The target is a bacterial mannose-6-phosphate isomerase: MQRVVVANQARFAAEKMQKVPLFESGRFFCDLYCLAPGQSQRVHSHAESDKVYYVLSGRATIQVGGEVDEVDAGIAVLAPAGLAHGVDNRTAGPVTLLVFMAPRPEHG

The starting binder is a nanobody (VHH): QLQLVESGGGLVQAGGSLRLSCTASGSAYLMGWFRQGPGKEREFVAVINLDRSETYYVDSVKGRFTISRDNAKNTLYLQMNSLKSEDTAVYYCAAKVESFDGKTYWGKGTRVTVSS

This is the structural model for those sequences.
């Protein structure tokens, strides 16, 4: 079986948030997002793919469409295809999220 | 455009104390301190959120440095106690104003030199 200890994969950089690939296939991929205080994934959308944010540690601020909420660890959020979405760390501590998308978007 | 002006740097003997200040031209939801030692990369020191309920420190300064802020004056502080020669660096104030945009505002820095 392919397995990882997700907590051991976390890495942070001062310049920008980090995306750590965990698993990938032709149908989806699964990343660990690592956000130091004040870092973000900019608001964007995917026309054909759904995205799930699962907060592993810390408290994330997540936008889906016109809604913005603070999301504690242990909570998952769906960003459906076509809706604007993003994640921000407005806290003074690190934030990590498990993130996957299906179907896998085209290259680029 | 947010402007940040640091002050309070100087020469101090090891074991001594120093207080840095950073005055911001407006409000920021997250403010912090970074430092860059000679020949080193800029590193995180401490950060505090707007309502002052959350702080975070790099391990090397825990118990010696205290971050605080005065929101009425838009001013950030770093109280540095028990200073060591390895604390010698240019200290930079940093701030975040906009969610989801990632832009960090930086001051020009204030130099701290710790002599043995």
């Amino acid at each position: 079986m392919q397995r990882v200890v997700v907590a051991n994969q976390a890495r942070f950089a001062a310049e920008k948030m980090q995306k750590v690939p965990l698993f990938e296939s032709g149908r989806f991929f699964c990343d660990l997002y690592c956000l130091a205080p004040g870092q973000s994934q900019r608001v964007h959308s995917h026309a054909e793919s759904d995205k799930v944010y699962y907060v592993l540690s810390g408290r994330a601020t997540i936008q889906v469409g016109g809604e913005v909420d603070e999301v504690d660890a242990g909570i998952a959020v769906l960003a459906p295809a076509g809706l604007a979405h993003g994640v921000d760390n407005r806290t003074a501590g690190p934030v990590t999220l498990l993130v996957f998308m299906a179907p896998r978007p085209e290259h680029g | 455009q947010l402007q940040l002006v640091e002050s309070g740097g100087g020469l101090v003997q090891a074991g001594g104390s120093l207080r840095l200040s950073c005055t911001a031209s407006g409000s920021a939801y997250l403010m912090g301190w970074f430092r860059q030692g000679p020949g080193k990369e800029r590193e995180f020191v401490a950060v505090i959120n707007l309502d002052r309920s959350e702080t975070y420190y790099v391990d090397s300064v825990k118990g010696r440095f205290t971050i605080s802020r005065d929101n009425a004056k838009n001013t950030l502080y770093l109280q540095m106690n028990s200073l060591k020669s390895e604390d010698t660096a240019v200290y930079y104030c940093a701030a975040k104003v906009e969610s989801f945009d990632g832009k960090t505002y930086w001051g020009k820095g204030t130099r701290v030199t710790v002599s043995s």

The site spans strands and loops of the target, chiefly A36 to V43 and G86 to P94, along with R59, T61 and Q63. Both chains are numbered sequentially, without an antibody scheme. All structures here are computed, and every outcome is inferred from them rather than measured.

Substitutions are always in the binder, whose three variable loops are CDR1, CDR2 and CDR3. Each mutant is made from, and compared with, the reference: the best design so far.

## L30→M + T55→I

What follows from a flexible methionine in CDR1 and an isoleucine in CDR2?

Prediction: The mutant ranks far worse. L30 lies against target P37 and A92 in the reference, while T55 only grazes A92. The mutant cannot be placed reliably, and the more involved position 30 is the likelier cause.

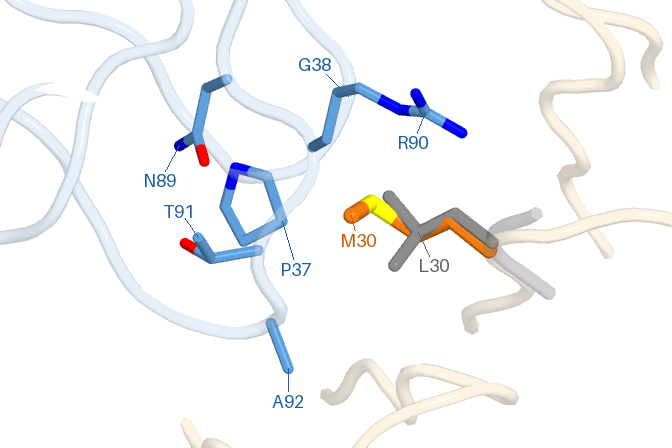
L30→M near target P37 and A92, with the old side chain gray, the new one orange and target residues blue. These views use one predicted model apiece and draw its polar contacts as dashes; the text goes by what most predictions agree on, which may be fewer bonds.

## E54→N + S99→E

Suppose a negative charge leaves CDR2 and another appears in CDR3?

Prediction: This is a far poorer predicted binder, with no dependable pose. In the reference, E54 forms a salt bridge with target R59, and S99 hydrogen-bonds to target D88 and R90. Asparagine cannot keep that bridge, and D88 may repel the new glutamate.

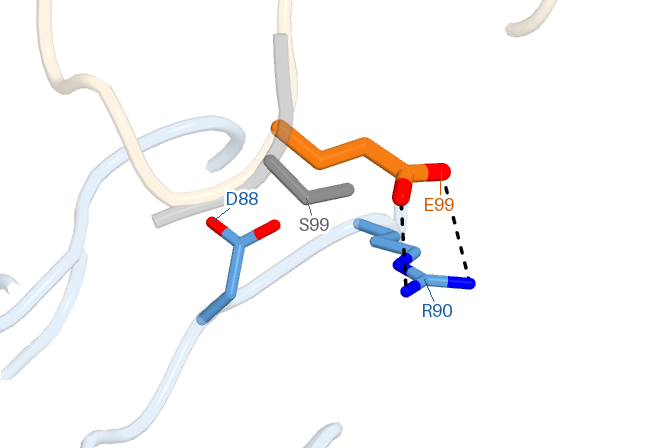
S99→E with target D88 and R90.

## L30→Y + N49→W

How do two large aromatics fare in CDR1 and CDR2?

Prediction: They rank far worse. Tyrosine replaces the leucine resting on target P37 and A92, and tryptophan replaces an asparagine that just brushes A92. Crowding is plausible, though the mutant's placement is too uncertain to show it.

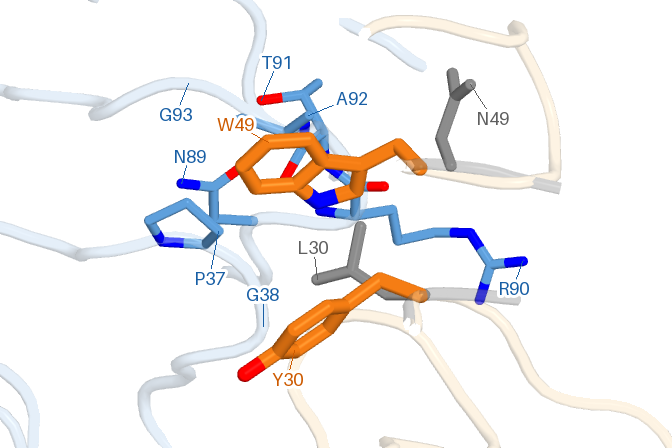
L30→Y + N49→W laid onto the reference pose, near target P37, R90 and A92.

## S53→G + T104→S

What does trimming one side chain each in CDR2 and CDR3 do?

Prediction: The ranking is about unchanged, and the starting design stays the reference. Neither position holds a steady contact before or after. Elsewhere, binder N49 and D51 gain polar contacts with target R90, while L30 leaves target A92, E54 loses its bridge to target R59, and binder R52 nears that like charge. These shifts may cancel.

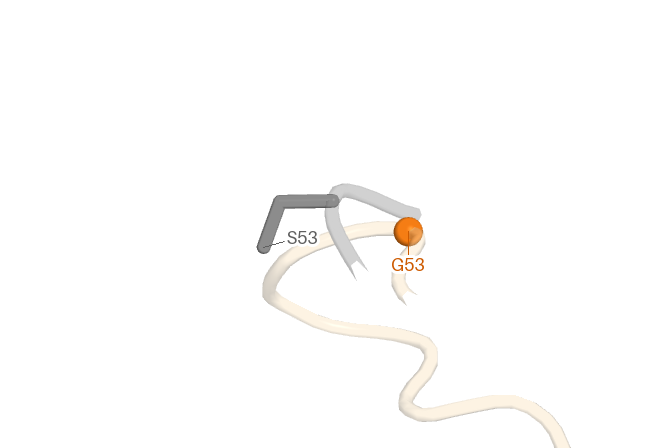
S53→G, with no target residue close enough to draw.

## D101→G + G102→A

What if CDR3 gives up an aspartate and its glycine moves one place earlier?

Prediction: The mutant ranks better and becomes the reference. Both old residues merely skim target S40. Now the backbone of G101 hydrogen-bonds to S40, while A102 has no steady contact. Glycine's freedom may let the loop turn toward this partner, though neither substitution is tested alone.

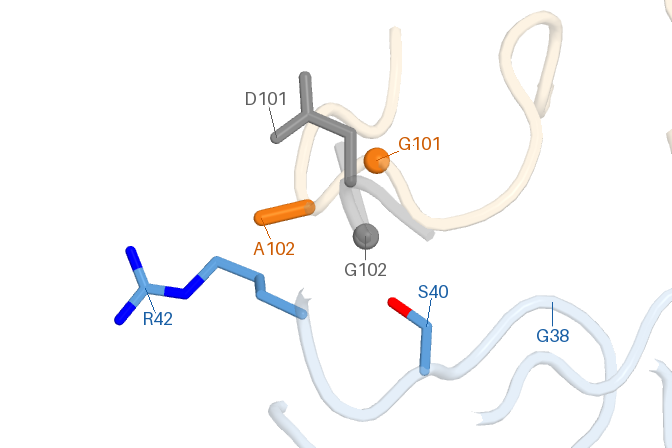
D101→G + G102→A with target G38, S40 and R42.

## L30→Y + E54→T

How does tyrosine at 30 do alongside a short, neutral residue at 54?

Prediction: The pair ranks far worse, and no reliable pose emerges. Reference L30 nestles against target P37, T91 and A92, while E54 pairs with target R59 and bonds to the A92 backbone. Tyrosine may be too bulky, threonine too short, or both.

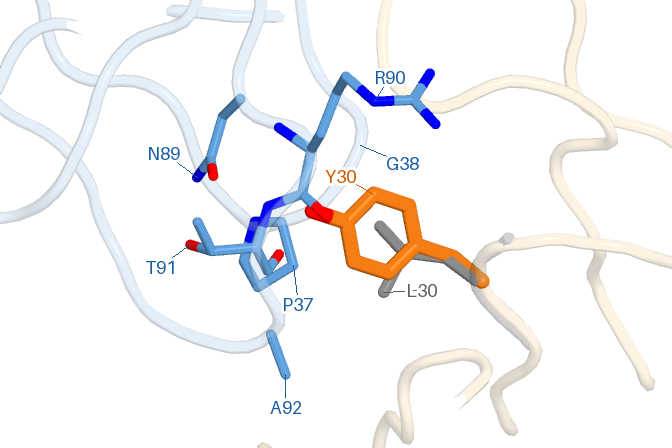
L30→Y overlaid on the reference pose, near target P37, T91 and A92.

## Y29→Q + F100→R

What happens when aromatics in CDR1 and CDR3 turn polar?

Prediction: The result is a far poorer predicted binder, without a settled pose. Reference Y29 leans on target R90, and F100 covers a broad patch including target V43, G86, V87 and D88. Charged arginine probably suits that largely nonpolar contact badly, but losing Y29 may matter too.

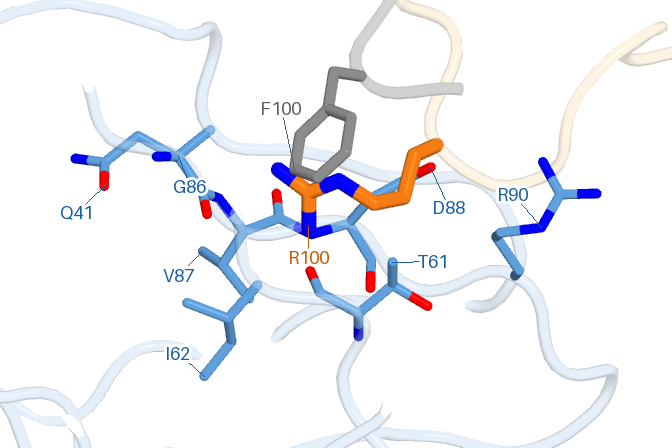
F100→R overlaid on the reference pose, near target T61, G86, V87 and D88.

## E54→Q + F100→V

And if position 100 stays hydrophobic but shrinks, while 54 trades its acid for an amide?

Prediction: This mutant ranks far worse. Valine probably cannot span the surface F100 covers around target V43 and G86, and glutamine cannot form a salt bridge with target R59. With both changed and no trustworthy pose, their effects cannot be separated.

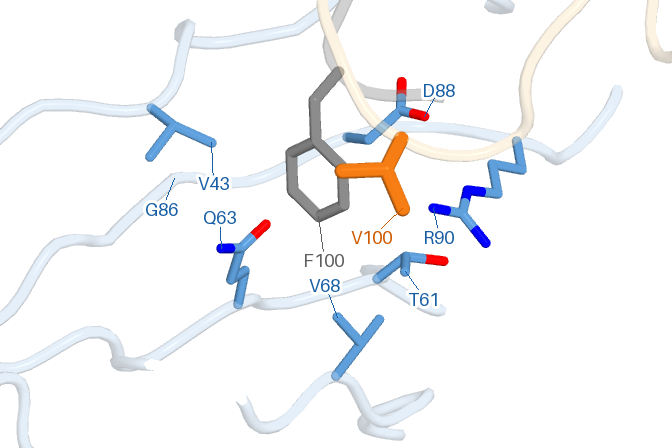
F100→V with target V43, T61, Q63, G86 and D88.

## T55→I + T104→M

What comes of replacing threonines in CDR2 and CDR3 with hydrophobic residues?

Prediction: This is a better predicted binder, and both substitutions carry forward. M104 reaches target G38, where T104 has no steady contact, while I55 still only grazes target A92. Binder framework residues also join in, R42 against target A14 and F44 against target F12 and A36, although F100 loses target I62. The wider footprint may explain the gain. That I55 is tolerated also points to L30→M as the first mutant's problem.

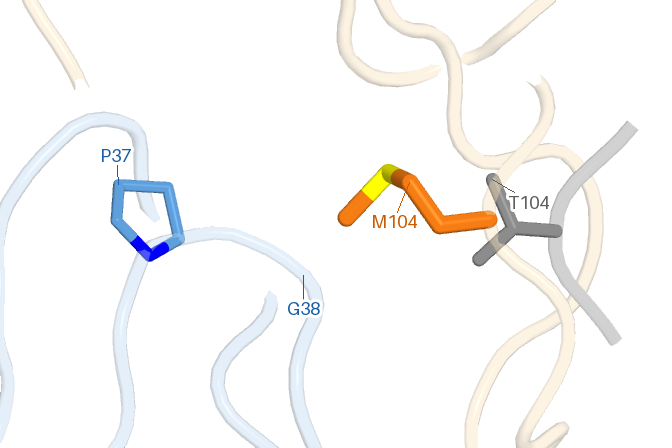
T104→M with target P37 and G38.

## Y29→E + V47→L

What about an acid in CDR1 and a longer side chain at the base of CDR2?

Prediction: Together they rank far worse. Reference Y29 rests on target R90, and V47 on target P37 and A92. Glutamate could in principle pair with arginine, yet no convincing complex appears. The lost ring or leucine's extra bulk could be responsible.

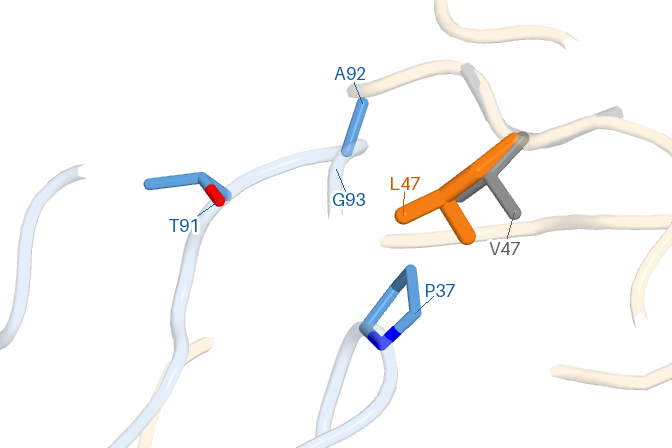
V47→L laid onto the reference pose, near target P37, T91, A92 and G93.

## S99→Y + K103→R

How does CDR3 respond to a new ring and an exchange of basic residues?

Prediction: The mutant ranks better and is the new reference. S99 both touches and hydrogen-bonds to target R90, whereas Y99 keeps only the packing. Position 103 has no steady contact either way, and F100 loses target T61 and Q63. An aromatic face can suit arginine's flat end, but the contacts alone do not explain the gain.

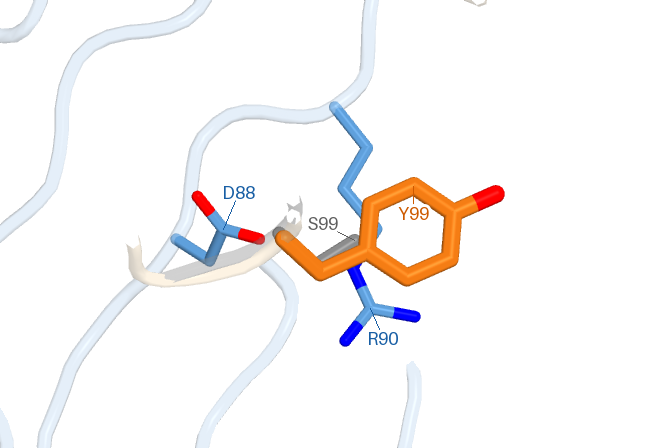
S99→Y with target D88 and R90.

## Y99→F + F100→K

Suppose position 99 sheds its hydroxyl and its neighbor becomes lysine?

Prediction: That makes a poorer predicted binder. F99 still lies against target R90, but K100 holds no steady contact, giving up F100's packing and its backbone hydrogen bond to target D88. Lysine is therefore the likelier cause.

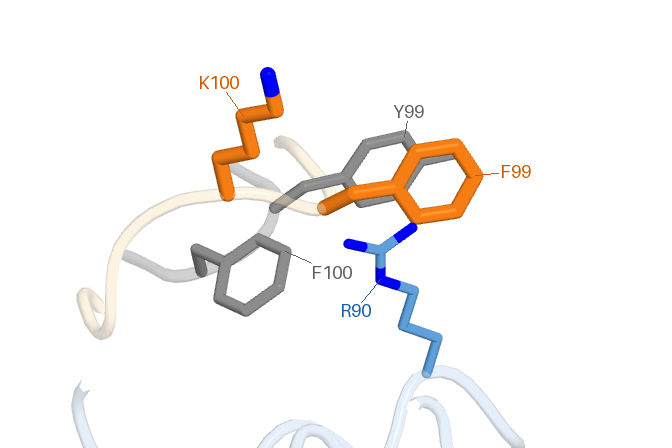
Y99→F + F100→K near target R90, with the reference binder laid onto the new pose.

## L30→Y + M104→L

What if tyrosine at 30 comes with a branched side chain at 104?

Prediction: It ranks far worse and cannot be docked with confidence. The contacts at stake are L30's with target P37, T91 and A92, and M104's with target G38. Three mutants with Y30 now share this outcome despite different partners, suggesting that the ring does not fit.

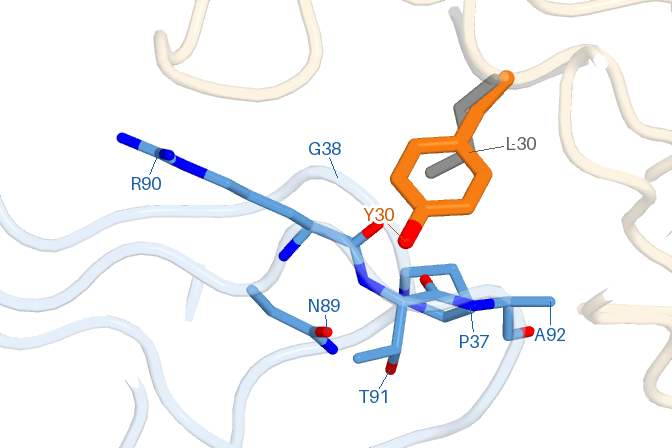
L30→Y superimposed on the reference pose, near target P37, G38, T91 and A92.

## F100→H + A102→Q

How do a polar ring and an amide fare in CDR3?

Prediction: The mutant ranks worse. H100 hydrogen-bonds to target R90 instead of covering F100's patch, and Q102 meets target S40, where A102 only brushes target R42. Binder K96 and Y99 gain polar links to target D88 and E70, but Y29, L30 and Y56 each lose a packing contact. The new bonds apparently do not repay the lost packing.

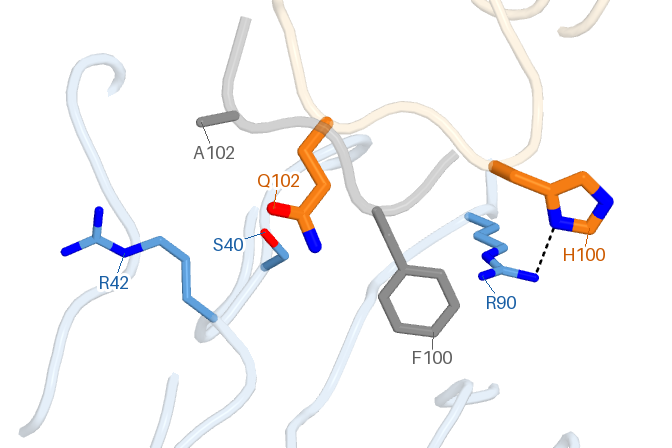
F100→H + A102→Q near target S40, R42 and R90, with the reference binder laid onto the new pose.

## N49→R + Y99→S

What happens when serine returns to 99 and CDR2 gains an arginine?

Prediction: This is a poorer predicted binder. S99 trades ring packing for hydrogen bonds to target D88 and R90, and F100 regains target T61 and Q63. Unlike N49, R49 bonds to the backbone of target R90, but it brings two positive charges together. E54 also loses its bridge to target R59. Repulsion, the missing bridge and the missing ring could each contribute.

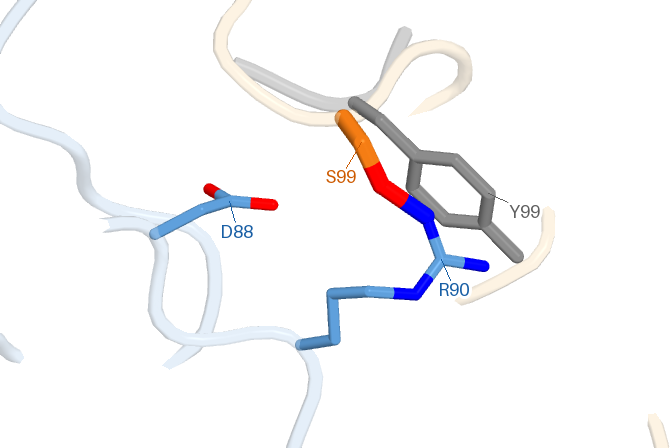
Y99→S with target D88 and R90.

## L30→V + K96→L

What does a smaller residue at 30 do, combined with leucine early in CDR3?

Prediction: The combination ranks far worse, leaving the pose unresolved. Valine may fall short of L30's partners, target P37, T91 and A92. Leucine lacks the amine with which K96 can hydrogen-bond to the backbone of target G38. Either loss might suffice.

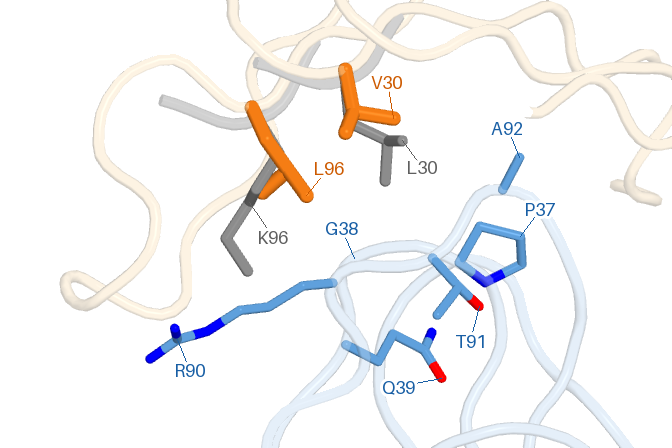
L30→V + K96→L overlaid on the reference pose, near target P37, G38, T91 and A92.

## E54→F + Y56→F

How do two phenylalanines fare around the end of CDR2?

Prediction: They give a far poorer predicted binder with no credible placement. F54 cannot reproduce glutamate's polar links to target R59 and the A92 backbone. Y56 lies along target A92, G93 and P94, and removing its hydroxyl seems the milder change, though it is not tested alone.

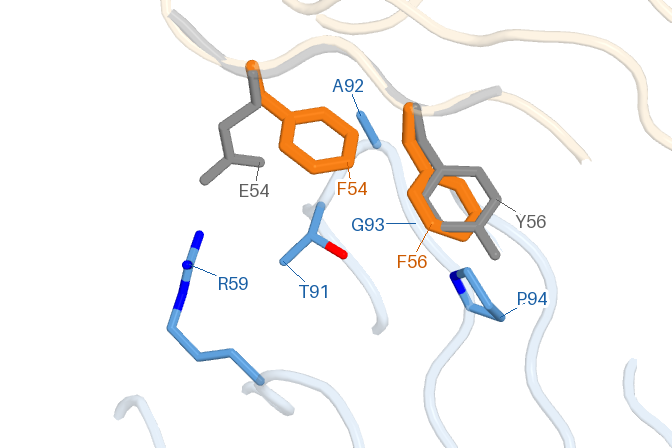
E54→F + Y56→F laid onto the reference pose, near target R59, A92, G93 and P94.

## What the predictions favor

The best design overall is: QLQLVESGGGLVQAGGSLRLSCTASGSAYLMGWFRQGPGKEREFVAVINLDRSEIYYVDSVKGRFTISRDNAKNTLYLQMNSLKSEDTAVYYCAAKVEYFGARMYWGKGTRVTVSS

It carries T55→I + S99→Y + D101→G + G102→A + K103→R + T104→M, ranks far better than the start, and has a confidently predicted interface.

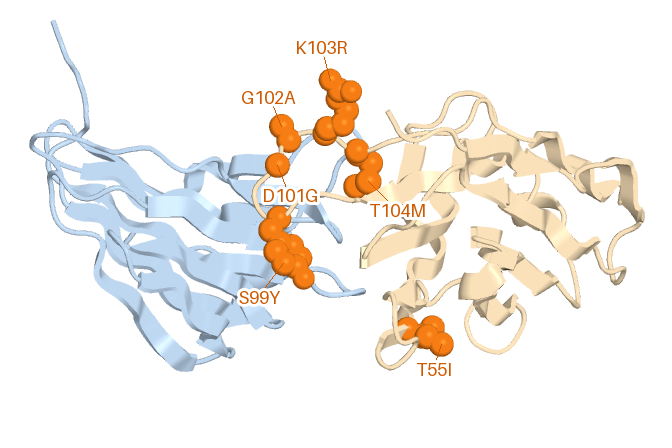
The final complex, with the target pale blue, the binder pale orange and side chains that differ from the start as orange spheres.

So what does this target want? Against target P37 and A92, the predictions favor closely sized aliphatic side chains, binder L30 and V47. They favor aromatics nearby: F100 over target V43 and G86 to D88, Y29 and Y99 against target R90, and Y56 along target A92 to P94. M104 on target G38, and framework residues such as F44 on target F12 and A36, extend this packing.

The favored polar links run from E54 to target R59 and A92, from K96 to the backbone of target G38, and from the G101 backbone to target S40.

The predictions argue against resizing L30, putting small or polar residues at 100, and removing the charge at 54 or 96. Because substitutions come in pairs, these warnings are firmest where they recur, at 30, 54 and 100. The favored course is to preserve those three and add contacts through the rest of CDR3.